# Mutating an antibody Fv against a mannose transporter subunit

The target is PTS mannose transporter subunit IIA from Exiguobacterium: MEGTEELTLEQMAFMMILHSGNARSTIQEAIQTYKNGSYEAFEAQLATAREQLKEAHQTHFGQIQKEANGEKTDMSLLLLHAEDHLMSTQTMLDLTASLIEMMEQKIVNPNQEG

The starting Fv, numbered sequentially along each chain, was: VH: EVQLVESGGGLVQPGGSLRLSCAASGFTDNNLPTSWVRQAPGKGLEWVSVIVIESYIKYADSVKGRFTISRHNSKNTLYLQMNSLRAEDTAVYYCARVDQLRDVWGQGTTVTVSS VL: DIVMTQSPSFLSASVGDRVTITCRASQGNAILFAWYQQKPGKAPKLLIYAADKLQSGVPSRFSGSGSGTEFTLTISSLQPEDFATYYCQQHTISIPLTFGQGTKLEIK

Predicted complex (target, then binder):
Amino acid sequence: MEGTEELTLEQMAFMMILHSGNARSTIQEAIQTYKNGSYEAFEAQLATAREQLKEAHQTHFGQIQKEANGEKTDMSLLLLHAEDHLMSTQTMLDLTASLIEMMEQKIVNPNQEG
Amino acid sequence: EVQLVESGGGLVQPGGSLRLSCAASGFTDNNLPTSWVRQAPGKGLEWVSVIVIESYIKYADSVKGRFTISRHNSKNTLYLQMNSLRAEDTAVYYCARVDQLRDVWGQGTTVTVSS
Amino acid sequence: DIVMTQSPSFLSASVGDRVTITCRASQGNAILFAWYQQKPGKAPKLLIYAADKLQSGVPSRFSGSGSGTEFTLTISSLQPEDFATYYCQQHTISIPLTFGQGTKLEIK
């Protein structure tokens, strides 16, 4: 493990916020792309958002590893905000994907009735 | 589209005070990390302050105790209250959204501290 | 106390040239290391983040590299729109955001 840089808890929170924010911005752009008529471009942008959010999750996993190894972790409002931002962005991503897919199915198959 | 517009710059005497504003449009969350960065005439960029959340604010050493960053819930507006101004505070002041890797900067507002 | 020193401070080059700008930091964290471009009268624009990742919409002729305390921005073939001032920057919550002094790139 030589040469591996470790983040402080503040740096972890910052990186979670940055990566989550980056993904959130990409999701908002994807929604705009769908509104402008391109479902395929929307799906590509959403895939990009998933990759961006993976970076936030990987940072969060590093914190989880430290706690599992018995390291004491001070809770702070900054860290709580970072985790909340990460989880709310994940929810935003999943909900956006589900809703837009459902809307696309109704546009393509408007008479599909049960 | 996200846009940032700074205002409140002007000419002020040493020891005076000035309040800068940064109005954001296209934001839906008032908890976005936002920073002030300044650039003195003919000089480079210098970070001034950042607000991540209301309980997490940082300042450059050169402005600690004199400048206060804040924001209001109502309009996604960031403020920089500048007190005890000095000649070396003369600069263009930019606000920047730093919550993502595709940063958004305003066009800047000019502060001149001179007799 | 993070000090960021760019080299060179001034560079004159021709369209089509390959240009390299170096930034040395007294302390470094590649994840937080970025490069910015600033044209006269304009706000800075992010080019590279996390030392080597290209910002969306930035031409692929821009690239970044480095780790530890030494970082490099490379422009593989200069275009007329690339004549600007370039800044390295280190971004952190626990350490003040710092910028290098800048490198002015002019046409010759």

All structures and mutational effects described here were computed, not measured.

## 1. VH V98L and VL I95G

Combining VH V98L (CDR-H3) with VL I95G (CDR-L3) was predicted to be deleterious, so the starting design remained the template. VH Val98 had only grazed target Leu18, and VL Ile95 had made no stable contact. The mutant could not be placed confidently on the target. Extra bulk or glycine's flexibility may have disturbed the loops, but the contacts gave no explanation.

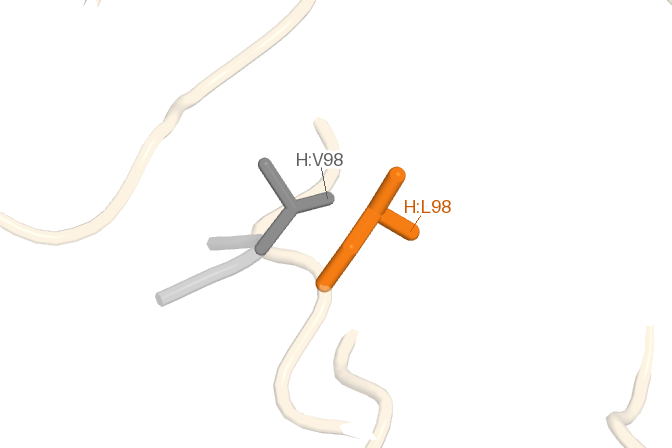
VH V98L, with no target residue near enough to draw; close-ups show old side chains in gray, new ones in orange and target residues in blue. Throughout, dashed lines are the polar contacts of just the one model drawn; only those that persist from model to model count as bonds in the text.

## 2. VH Q100L and R102Y

The CDR-H3 mutations VH Q100L and R102Y gave a poorer predicted binder and were discarded. VH Gln100 had brushed target Leu18, Asn22 and Ser25, while VH Arg102 had formed a salt bridge with target Glu29. No reliable pose emerged for the mutant. Removing polarity and charge beside this polar patch may have been costly.

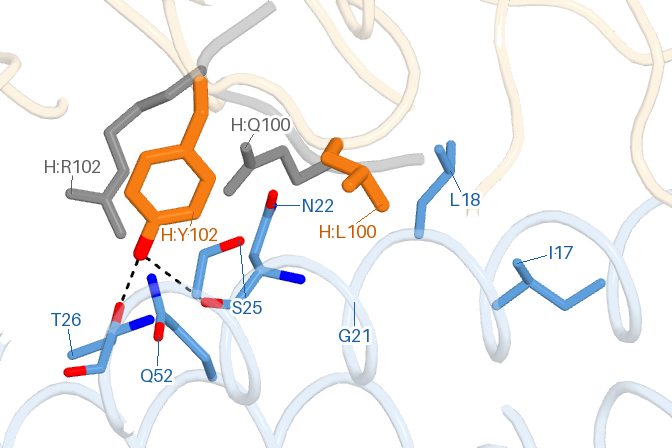
VH Q100L and R102Y, with target residues including Leu18, Asn22 and Ser25.

## 3. VH D99Y and VL H91D

With VH D99Y (CDR-H3) and VL H91D (CDR-L3), predicted affinity was higher, and this mutant became the template. VH Asp99 had skimmed target Leu18, Gly21 and Asn22; the tyrosine packed against target Phe14 and Leu18. VL His91 had rested on Phe14, whereas the aspartate made no lasting contact. Among other additions, VH Lys58 formed a salt bridge with target Glu10. An aromatic ring plausibly suited the hydrophobic patch better than a carboxylate, though neither mutation was tested alone.

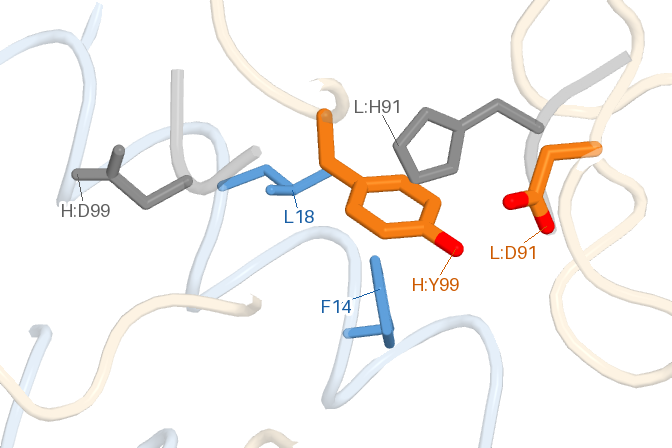
VH D99Y and VL H91D with target Phe14 and Leu18, the old binder superimposed on the new pose.

## 4. VL N29K

VL N29K, in CDR-L1, was predicted to be neutral and was not kept. The asparagine had made glancing contact with target Glu5, and the lysine did likewise with target Glu2. Despite the opposite charges, no salt bridge formed at this edge of the interface.

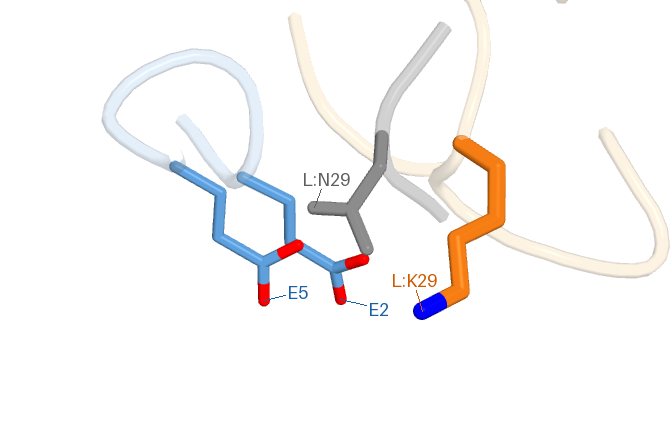
VL N29K with target Glu2 and Glu5.

## 5. VH Y99W

VH Y99W left predicted affinity about the same, and the template retained tyrosine. Both rings packed against target Phe14 and Leu18, suggesting that this CDR-H3 position accepted either aromatic without profiting from the larger one.

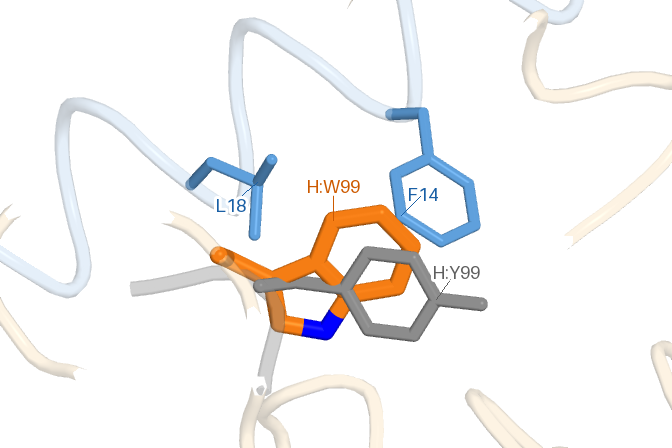
VH Y99W with target Phe14 and Leu18.

## 6. VH I53T

The CDR-H2 mutant VH I53T was predicted to bind worse and was set aside. Isoleucine had covered target Leu77, Leu78 and His81; threonine reached only His81. Neighbouring VH Val52 also lost target Leu78, and VH Asn31 lost its backbone hydrogen bond to His81. New VL contacts around target Leu7 evidently did not compensate. The smaller, polar side chain was probably a poor partner for the leucines.

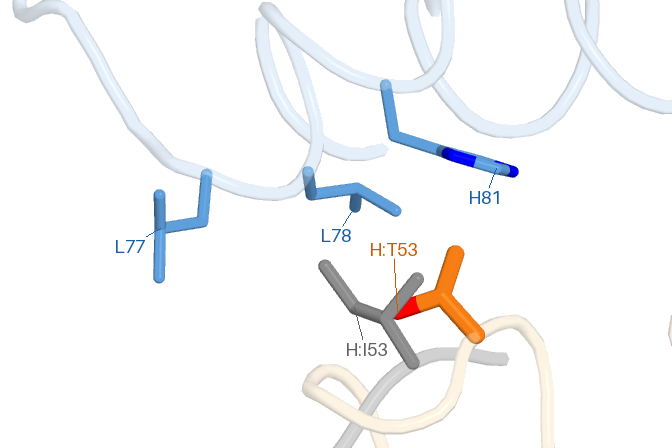
VH I53T with target Leu77, Leu78 and His81.

## 7. VH N31D

VH N31D, in CDR-H1, produced a predicted gain and entered the template. Asparagine had packed against target His81 and hydrogen-bonded to it through the backbone. Aspartate also packed and hydrogen-bonded there, and additionally lay against target His85. A carboxylate is a strong hydrogen-bond acceptor and attracts protonated histidine, which may explain the benefit of this single mutation.

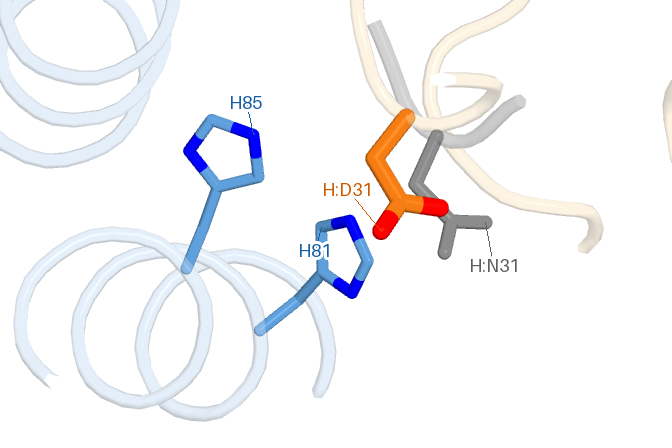
VH N31D with target His81 and His85.

## 8. VH V52I

Predicted binding was essentially unchanged by VH V52I, so valine stayed in CDR-H2. It had packed against target Phe14 and Leu78, and isoleucine extended this to target Ile17. The hydrophobic site apparently had room for another methylene group but little need of it.

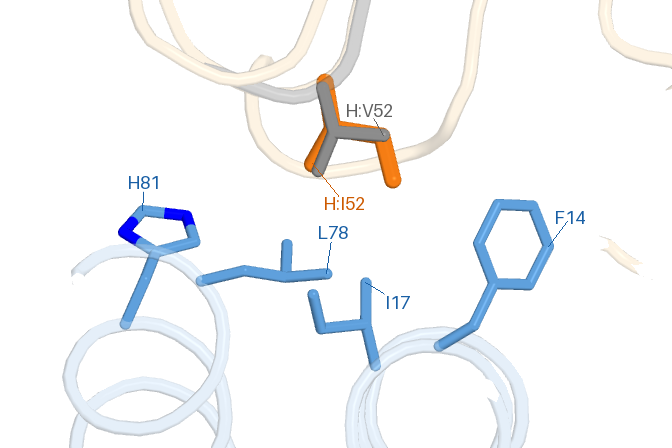
VH V52I with target Phe14, Ile17, Leu78 and His81.

## 9. VH L32P and VL I31V

Pairing VH L32P (CDR-H1) with VL I31V (CDR-L1) gave a predicted loss, and the template stood. VL Val31 preserved isoleucine's packing against target Gln11 and Met15. VH Leu32 had lightly touched target Ile17 and Gly21, while proline made no consistent contact. Nearby, VH Pro33 gained Ile17, but VH Asp29 lost target His85 and VH Asp31 stopped packing against target His81. The new proline may have reshaped CDR-H1, although its effect was not isolated.

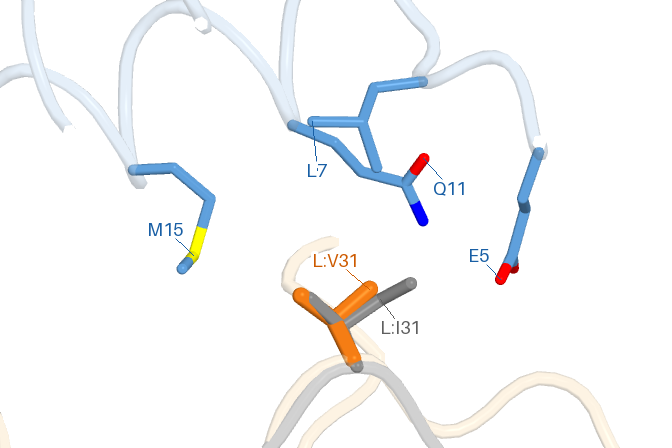
VL I31V with target Glu5, Leu7, Gln11 and Met15.

## 10. VH R102Y and VL I93R

The mutant carrying VH R102Y (CDR-H3) and VL I93R (CDR-L3) was a far poorer predicted binder and was dropped. VH Arg102 had packed against target Ser25 and paired with target Glu29; tyrosine merely skirted that area. VL Ile93 had lain across target Glu10, Gln11 and Phe14, whereas arginine packed against target Thr8 instead. Losing the salt bridge and the hydrophobic cover on Phe14 could both have mattered. R102Y had also appeared in mutant 2, but was never tested alone.

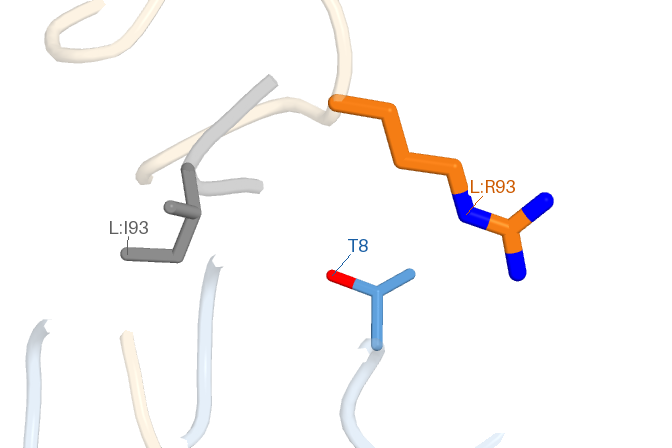
VL I93R with target Thr8, the old binder superimposed on the new pose.

## 11. VL I31N and S94Q

Predicted affinity was lower with VL I31N (CDR-L1) and S94Q (CDR-L3), and neither was kept. Isoleucine's packing against target Gln11 and Met15 disappeared with asparagine. VL position 94 traded a faint contact with target Glu10 for one with Gln11. VH Tyr56 and Tyr99 also came away from target Phe14. Since valine had preserved the packing at VL position 31, asparagine's polarity was a plausible, unproven cause.

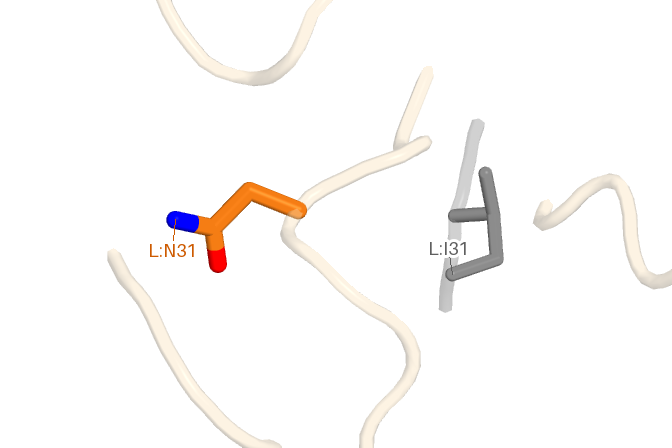
VL I31N, the old binder superimposed on the new pose, with no target residue near enough to draw.

## 12. VH D103Y and VL T92N

Together, VH D103Y (CDR-H3) and VL T92N (CDR-L3) were predicted to be beneficial, and both joined the template. Neither residue at VH position 103 contacted the target consistently. VL Thr92 had made a backbone hydrogen bond to target Gln11, against which asparagine now packed.

The pose shifted: VH Ser55 gained target Leu77, VH Val98 gained target Leu18, and VH Thr28 replaced VH Phe27 on target Gln28. Meanwhile VH Asp31 left target His85 and VH Pro33 left Leu18. The benefit may have come from this repositioning; the mutations' own contacts did not explain it.

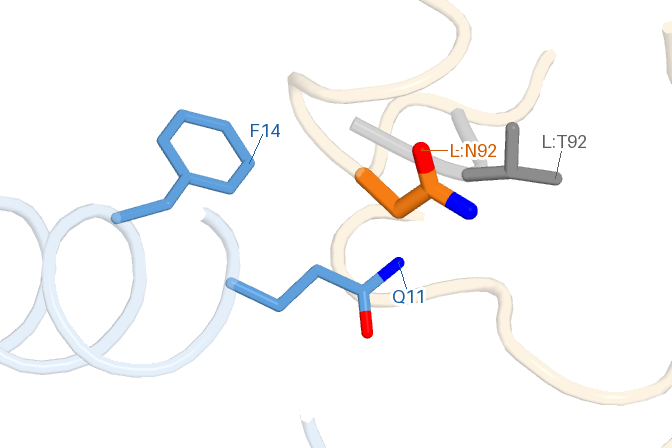
VL T92N with target Gln11 and Phe14.

## 13. VH K58R and Q100R

VH K58R (CDR-H2) with Q100R (CDR-H3) made no appreciable predicted difference, leaving the template unchanged. VH Gln100 had hydrogen-bonded to target Ser25 and Glu29. Arginine there formed a salt bridge with Glu29, packed against Ser25 and hydrogen-bonded to target Asn22 and Thr26. However, VH Arg58 lacked lysine's salt bridge to target Glu10. The changes may have cancelled, or each may have mattered little.

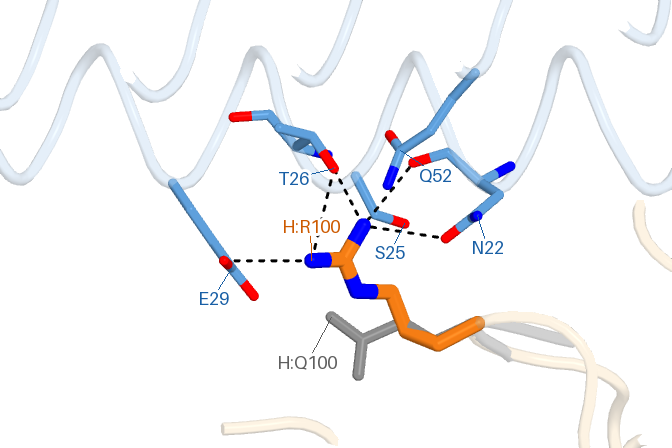
VH Q100R with target residues including Asn22, Ser25, Thr26 and Glu29.

## 14. VH K58R and L101S

Combining VH K58R with L101S (CDR-H3) was predicted to be neutral, and neither was carried forward. This time VH Arg58 kept the salt bridge to target Glu10. VH Leu101 had packed against target Leu18, His19 and Asn22, whereas serine hydrogen-bonded to Asn22. VH Tyr99 took over the hydrogen bond to target Glu29 from VH Gln100. Polar contacts may have offset the lost packing.

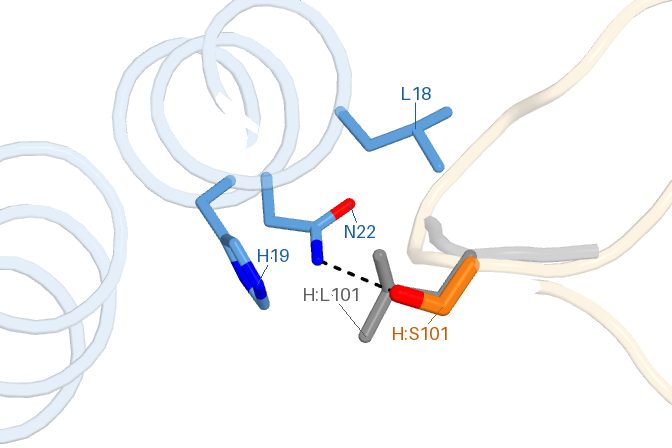
VH L101S with target Leu18, His19 and Asn22.

## 15. VL D52S

The mutant VL D52S was predicted to bind about as well as the template and was not adopted. Neither aspartate nor serine at this CDR-L2 position engaged the target steadily, so the charge seemed unimportant.

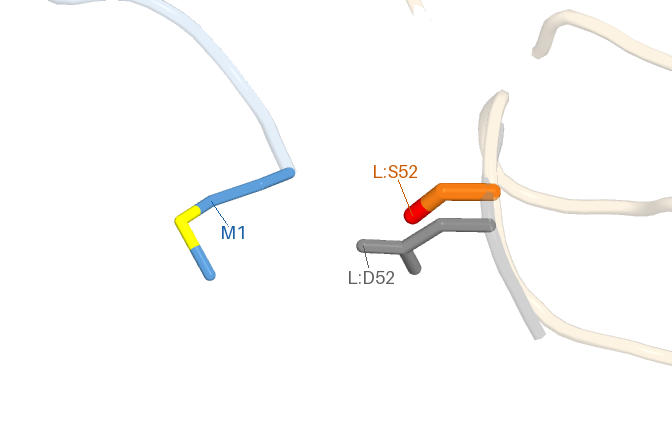
VL D52S with target Met1.

## The final design and what this target favors

Mutant 12 was the best overall, carrying VH N31D, D99Y and D103Y with VL H91D and T92N. It was predicted to bind far better than the starting design, with moderate confidence in the modelled interface.

Its sequence was: VH: EVQLVESGGGLVQPGGSLRLSCAASGFTDNDLPTSWVRQAPGKGLEWVSVIVIESYIKYADSVKGRFTISRHNSKNTLYLQMNSLRAEDTAVYYCARVYQLRYVWGQGTTVTVSS VL: DIVMTQSPSFLSASVGDRVTITCRASQGNAILFAWYQQKPGKAPKLLIYAADKLQSGVPSRFSGSGSGTEFTLTISSLQPEDFATYYCQQDNISIPLTFGQGTKLEIK

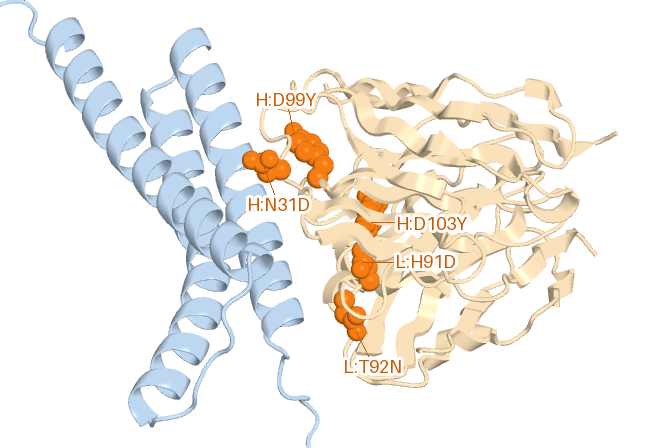
The final complex, with the target pale blue, the binder pale orange and side chains differing from the start as orange spheres.

The predictions favored nonpolar cover on the target's hydrophobic helical surface. VH Val52, Ile53 and Tyr56 covered target Leu77 and Leu78; VL Ile31, Leu32 and Ile93 surrounded target Phe14; and VH Val98 and Leu101 met target Leu18. An aromatic at VH position 99 accompanied a predicted gain, although in the final pose it was VL Asp91, rather than VH Tyr99, that packed against Phe14.

Around this core, the predictions favored matching polar groups: aspartate at VH position 31 beside target His81, VH Asp29 near target Arg24 and His85, VH Tyr56 and Lys58 toward target Glu10, and a hydrogen-bond donor at VH position 100 for target Ser25 and Glu29.

The clearest change to avoid was a small polar residue at VH position 53. Polar replacements for VL Ile31 or Ile93, proline at VH position 32 and tyrosine at VH position 102 were also disfavored, though only in double mutants. Enlarging already suitable side chains or changing peripheral charges brought no predicted gain.